# Minibinder mutations against 7,8-dihydroneopterin aldolase

Target, 7,8-dihydroneopterin aldolase from Moraxellaceae: MDKVLIEGLRVNAVIGVFDWERQIEQPILIDIVMLVDTRAAAVSDDLNDAVNYALASEQITELTQSLQPQLLETLADRLAEMLLNNYPTVESVQVRVKKPLAVKSAQAVGIEIIRERHALLARSGK

Starting binder, 74 residues: NEETEEELKYLQEQADLIFAKMKEKGDLNGRAKRKIKVQLKVFAKEAEKISEDERDQMFAVIKYMFEQRLEALQ

Modelled complex:
Amino acid sequence: MDKVLIEGLRVNAVIGVFDWERQIEQPILIDIVMLVDTRAAAVSDDLNDAVNYALASEQITELTQSLQPQLLETLADRLAEMLLNNYPTVESVQVRVKKPLAVKSAQAVGIEIIRERHALLARSGK
Amino acid sequence: NEETEEELKYLQEQADLIFAKMKEKGDLNGRAKRKIKVQLKVFAKEAEKISEDERDQMFAVIKYMFEQRLEALQ
């Protein structure tokens, strides 16, 4: 299945459990992979048949900044849920979220999750 | 300790530079200045309570964000 990519999306947002973390934004690096069939868009050349990755990037930025979560796990889960809900043709989404400043000796630390559409339906108790 | 005091002094100098650049551009946003002053008080208080490794993380984040703000004001 084809992939639509958002790589290296940088968002400054409040995240973390420490009192100082609640007081200031920090950089978060976000990578997205969306599994989707791109053949209809390729035939029609119509944006309505494609995943609008520019709009998706704006939606990711807005949610990350408004959510102000404590955990990266919470952020990644909510981003995956939002993308599956907003882009119905996407079958699966991989979300990687990283803190580049959290560990001095590391380039970044973070998590990567995968969420599938059928699993989203099971969580909602369809 | 001396390292923490030096870091806090640096952050105050960066904040003062931010304030000067805001004034230079005609931006007299008193609320933004007050927010930064409150933040610096919180950071100084936190520095006394947390481990050396967490202090390093805190100062790295604050320096980065203040430097980003200065760059945006150019």

The target site combines helical residues (Asp19, Trp20, Glu21, Gln23), strand residues (Arg10, Asn12, Gln26, Pro27, Lys99) and loop residues (Phe18, Ile24, Glu25, Leu101, Ala102, Lys104). The binder meets it with helices 2 and 3.

Nothing here is measured: all structures and binding effects are computed. Each step mutates the parent, the best design so far.

## Step 1: F66I

In simulations, the F66I variant is predicted to bind about as favorably as the parent. Binder Phe66, on helix 3, only grazes target Ile24, and isoleucine makes no lasting contact. The aromatic ring appears dispensable, and the parent stays.

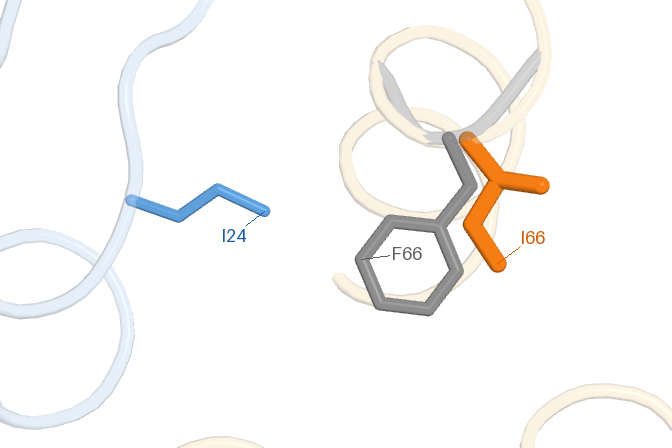
F66I near target Ile24, with the old side chain gray, the new one orange and target residues blue. In every panel, a dashed line is a polar contact in that particular model; only those that persist from model to model count as bonds in the text.

## Step 2: V61S

V61S is predicted to reduce affinity relative to the parent. Binder Val61, on helix 3, nestles against target Trp20, Gln26 and Leu101, while serine keeps only Trp20. Binder Met65 also loses target Asn12 and Glu25. A small polar side chain probably underfills this largely nonpolar spot. The mutation is dropped.

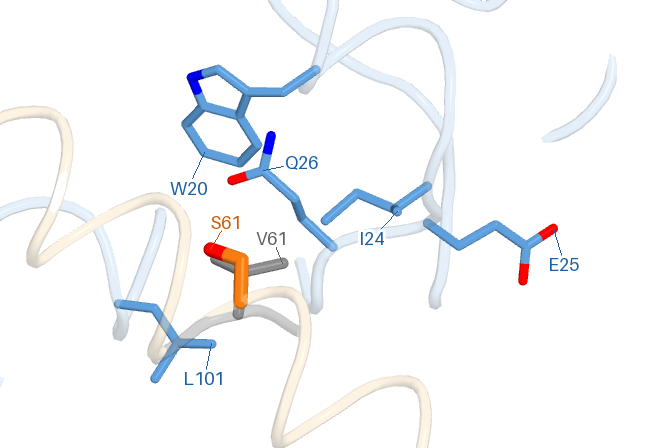
V61S among target Trp20, Ile24, Glu25, Gln26 and Leu101.

## Step 3: E2P and V61S

According to the structural model, E2P with V61S decreases binding. Binder position 2, on helix 1, has no stable target contact as either residue. Ser61 again gives up target Gln26 and Leu101, so it likely explains the loss. Neither mutation is kept.

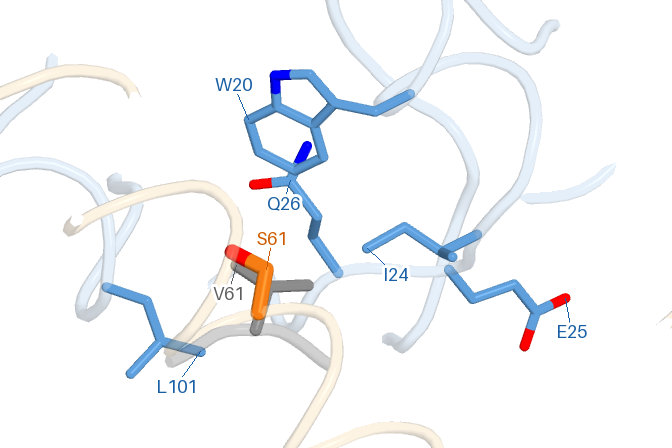
V61S with target Trp20, Ile24, Glu25, Gln26 and Leu101.

## Step 4: A60D

Per the model, A60D probably enhances recognition of the target. Binder Ala60, on helix 3, merely brushes target Leu101, whereas aspartate forms a salt bridge with target Lys104. Binder Glu46 also gains hydrogen bonds to the backbone of target Asp19 and Trp20. The new charge pair is a plausible source of the gain, and this variant becomes the parent.

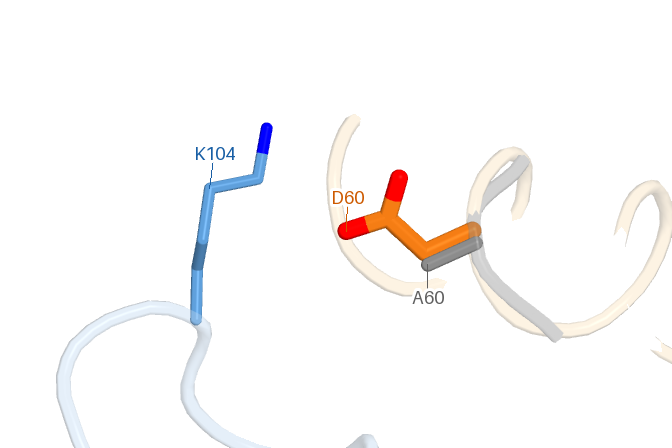
A60D beside target Lys104.

## Step 5: V61S

The predicted outcome for V61S, now on the Asp60 parent, is a large loss. Serine again retains target Trp20 but not Gln26 or Leu101, and binder Met65 and Phe66 lose contacts too. Valine seems to support its neighbors' packing as well as its own, and it stays.

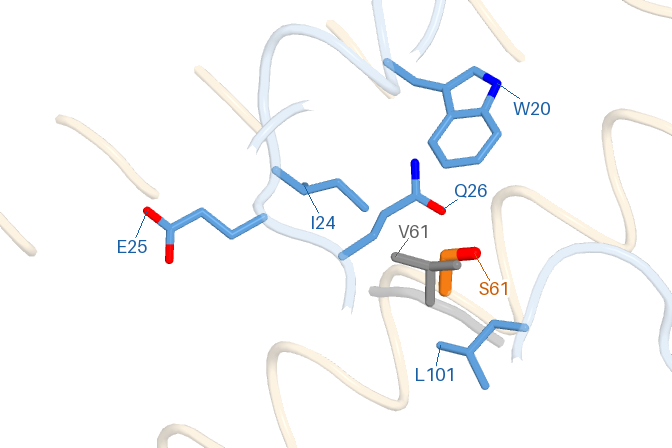
V61S in the Asp60 background, with target Trp20, Ile24, Glu25, Gln26 and Leu101.

## Step 6: E54S

The E54S binder is expected to bind about as strongly as the parent. Binder Glu54, on helix 3, rests against target Phe18, which the shorter serine hardly reaches. That contact seems to contribute little. The parent is unchanged.

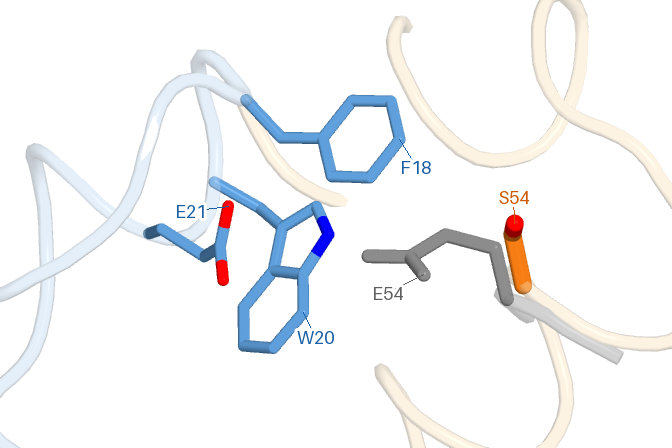
E54S near target Phe18, Trp20 and Glu21.

## Step 7: M65I

In simulations, the M65I variant is predicted to bind less favorably than the parent. Binder Met65, on helix 3, lies across target Asn12, Ile24, Glu25 and Gln26, while isoleucine only skims the stretch from Ile24 to Pro27. Both are hydrophobic, so methionine's reach and flexibility probably make the difference. Met65 stays.

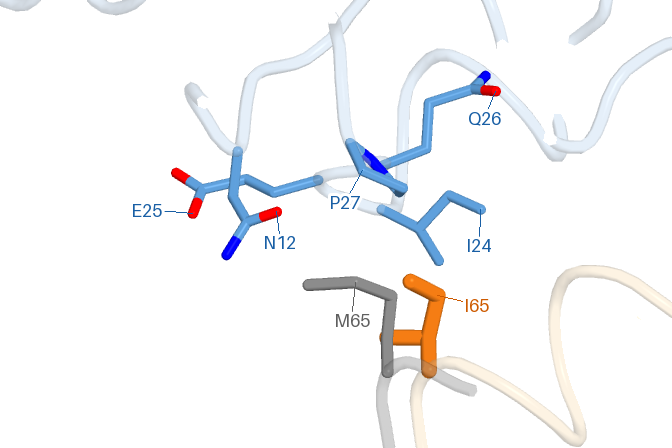
M65I with target Asn12, Ile24, Glu25, Gln26 and Pro27.

## Step 8: Q39G

Q39G is predicted to enhance affinity over the parent. Binder Gln39, on helix 2, hydrogen-bonds to the backbone of target Gln23, and glycine has only a glancing contact with target Ile24.

The surrounding contacts shift. Binder Lys35 gains a salt bridge with target Glu25, and binder Val42 takes up target Trp20 and Ile24 as binder Phe43 lets them go. Removing the side chain may let helix 2 settle into a better position. Q39G is carried forward.

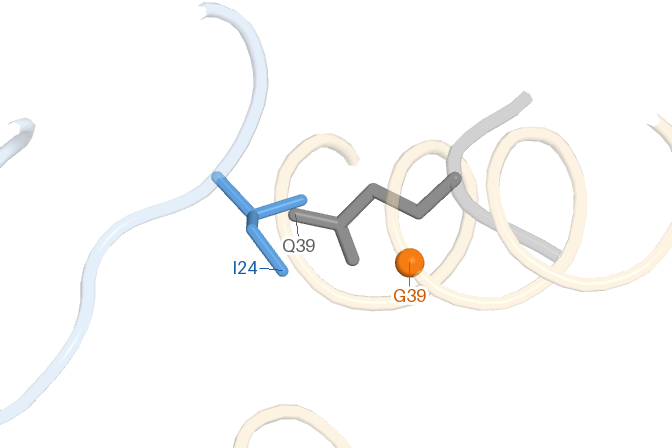
Q39G near target Ile24, with the old binder laid onto the new pose.

## Step 9: E46Y and Q57Y

According to the structural model, E46Y with Q57Y increases binding. On helix 2, binder Glu46 in this parent only grazes target Trp20 and Gln23. Tyr46 leans on target Asp19 and Trp20 and hydrogen-bonds to Gln23, and the change removes a negative charge near Asp19.

On helix 3, binder Gln57 touches target Trp20 and Ala102. Tyr57 keeps these, adds Phe18, Glu21, Gln26 and Leu101, and hydrogen-bonds to Glu21, Gln26 and Lys99. A broad ring with a polar tip plausibly suits both mixed surfaces, though the individual contributions cannot be separated. Both mutations enter the parent.

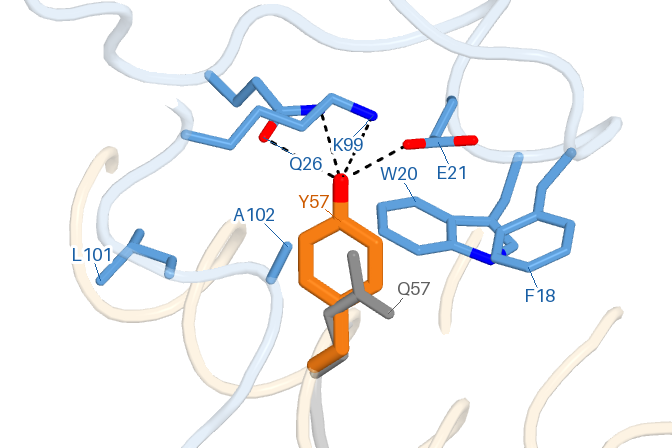
Q57Y among target Phe18, Trp20, Glu21, Gln26, Lys99, Leu101 and Ala102.

## Step 10: V38W and D60E

Per the model, V38W with D60E probably leaves recognition intact. On helix 2, binder Val38 scarcely meets the target, while tryptophan contacts target Gln23 and hydrogen-bonds to its backbone. Binder Glu60 keeps aspartate's charge but loses the salt bridge to target Lys104. A gain and a loss may cancel, or both may be minor. Neither mutation is kept.

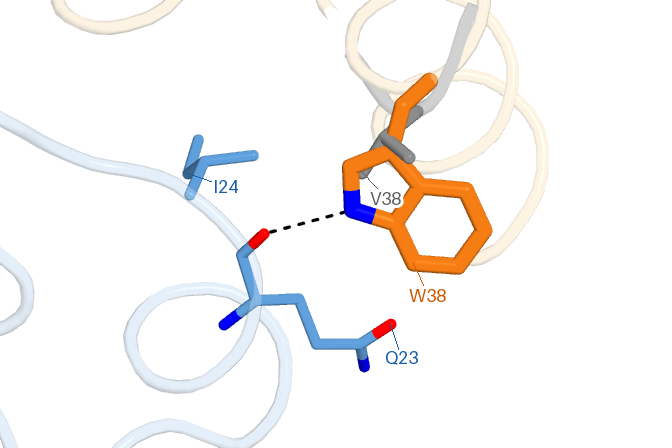
V38W beside target Gln23 and Ile24.

## Step 11: V42T

The predicted outcome for V42T is a wash. Binder Val42, on helix 2, touches target Trp20 and Gln23. Threonine keeps Trp20 and trades Gln23 for Ile24, while binder Tyr46 loses its hydrogen bond to Gln23. The similar branched shape may explain the tolerance. Val42 stays.

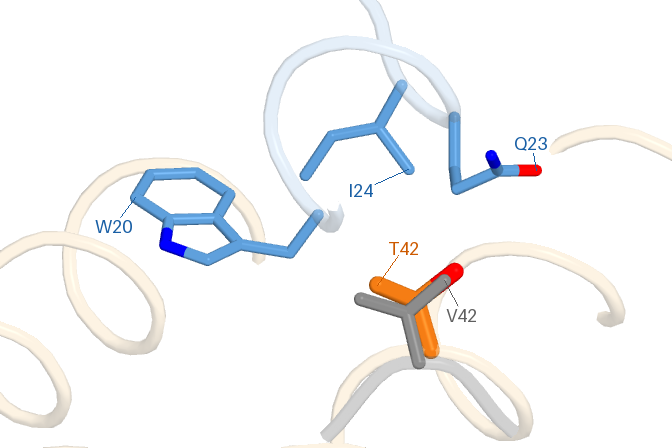
V42T with target Trp20, Gln23 and Ile24.

## Step 12: V42M and M65H

The binder with V42M and M65H is expected to bind more weakly than the parent. Binder Met42 contacts target Trp20 and Ile24, as threonine does. Binder His65 touches target Ile24 in place of methionine's Asn12 and Glu25, and binder Tyr64 loses its hydrogen bond to target Arg10. Step 7 makes position 65 the likelier cause, but neither mutation is isolated. Both are dropped.

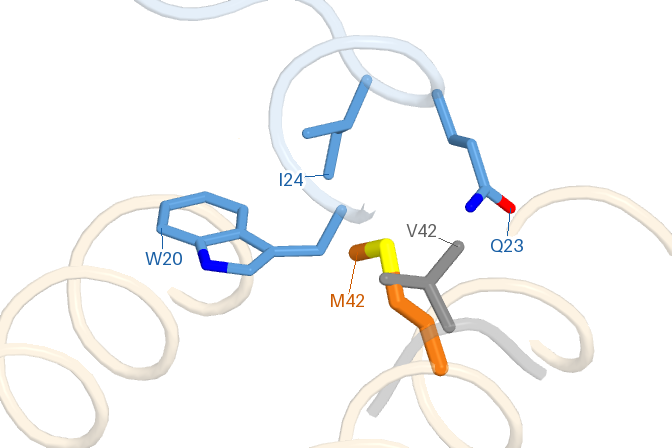
V42M with target Trp20, Gln23 and Ile24.

## Step 13: E54Y and D60W

In simulations, the variant with E54Y and D60W is predicted to bind far less favorably than the parent. Binder Tyr54 keeps target Phe18 but lacks the hydrogen bond that Glu54 makes to target Trp20, and binder Tyr57 loses Phe18. Binder Trp60 lies against target Lys104 with no charge to pair with it.

Steps 6 and 10 tolerate other changes at these positions, so the added bulk may matter beyond the lost polar contacts. The parent stays.

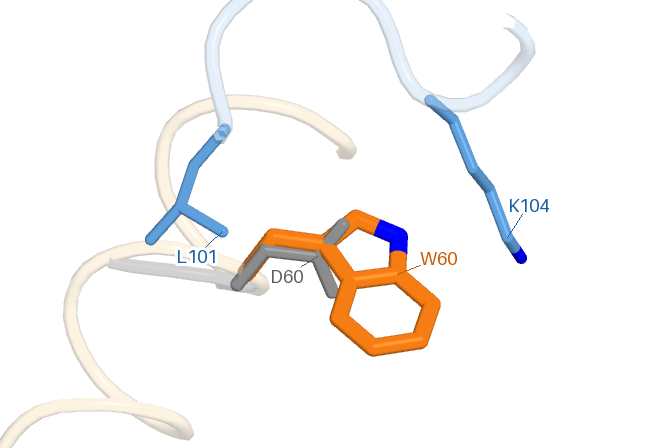
D60W near target Leu101 and Lys104.

## Step 14: K35N and Y57G

K35N with Y57G is predicted to reduce affinity sharply. On helix 2, the shorter, neutral Asn35 forfeits binder Lys35's salt bridge to target Glu25. Gly57 replaces the whole network of binder Tyr57 with a faint contact to target Trp20, and glycine can also destabilize a helix. The missing ring probably dominates, though the pair is tested only together. Both mutations are dropped.

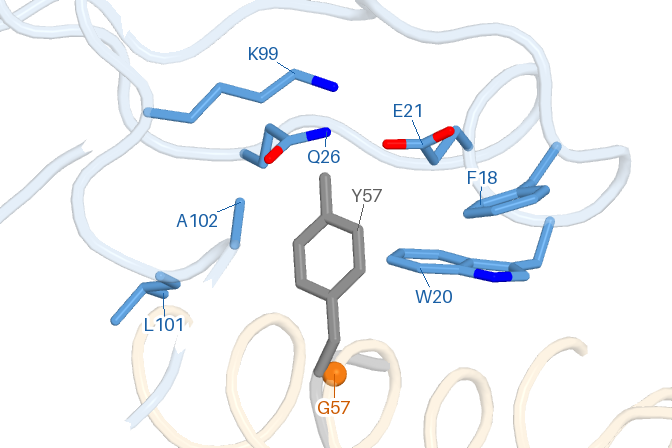
Y57G among target Phe18, Trp20, Glu21, Gln26, Lys99, Leu101 and Ala102.

## Step 15: G39L and E54F

According to the structural model, G39L with E54F decreases binding. Binder Leu39 reaches target Ile24 more fully than glycine does, but binder Val61 loses that residue. Binder Phe54 keeps target Phe18 and cannot hydrogen-bond to Trp20. Either refilling position 39 or putting a ring at 54 could be responsible. Neither is kept.

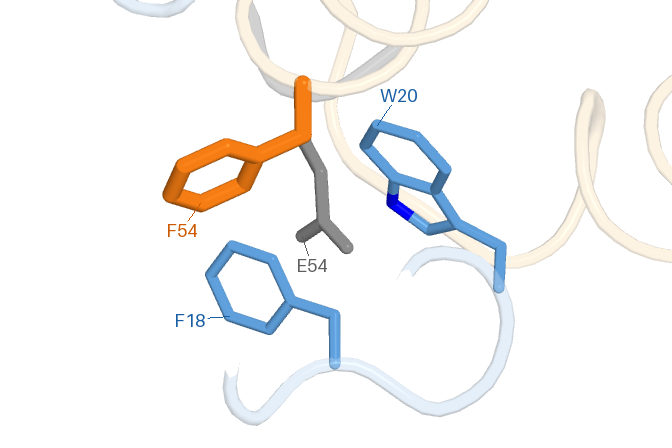
E54F beside target Phe18 and Trp20.

## Step 16: M58E

Per the model, M58E probably impairs recognition severely. Binder position 58, on helix 3, contacts target Trp20 as either methionine or glutamate. However, binder Val42 loses target Trp20 and Gln23, and binder Tyr46 loses target Asp19. A carboxylate against the indole ring is likely costly to desolvate and may displace helix 2. Met58 stays.

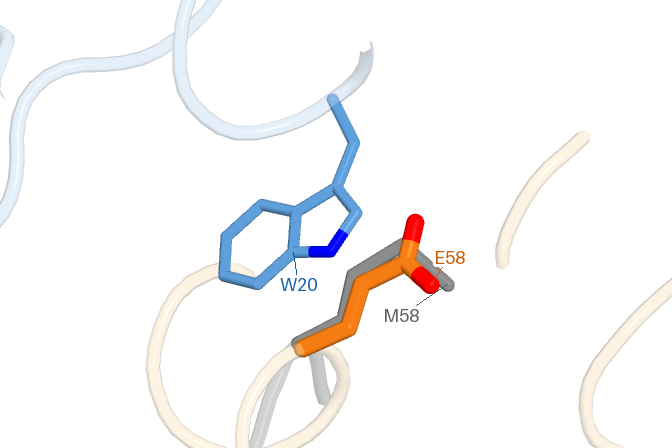
M58E against target Trp20.

## The final design

The best design comes from step 9 and carries Q39G, E46Y, Q57Y and A60D. It is predicted to bind far better than the start, with a confidently modelled interface.

Final sequence: NEETEEELKYLQEQADLIFAKMKEKGDLNGRAKRKIKVGLKVFAKYAEKISEDERDYMFDVIKYMFEQRLEALQ

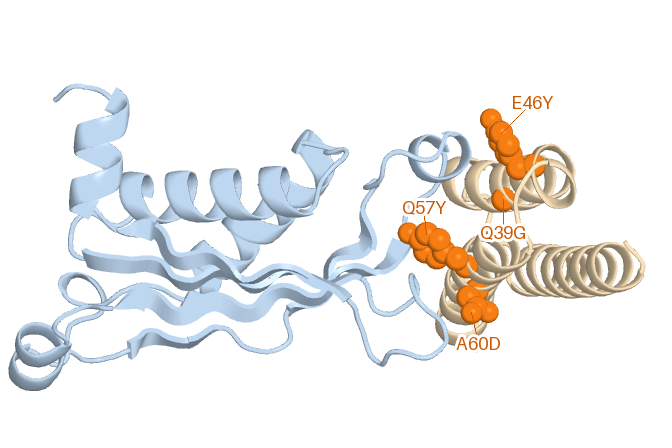
The final complex, with the target pale blue, the binder pale orange and side chains that differ from the start as orange spheres.

## What this target wants

The predictions favor a hydrophobic center around target Trp20, with methionine at binder position 58 and valine at 61. Flexible Met65 extends the interface toward target Asn12 and Glu25. Tyrosines at binder positions 46 and 57 are favored as a pair, combining packing with hydrogen bonds, and Tyr57 spans target Phe18, Trp20, Glu21, Gln26, Lys99, Leu101 and Ala102.

At the edges, the favored design pairs binder Asp60 with target Lys104 and binder Lys35 with target Glu25. Glycine is preferred to glutamine at binder position 39, while 42 accepts valine or threonine.

The predictions disfavor glutamate at binder position 58, serine at 61 and isoleucine at 65. Aromatic rings at 54 or 60, leucine at 39, methionine at 42, histidine at 65, asparagine at 35 and glycine at 57 also warrant caution, although each appears only within a losing pair.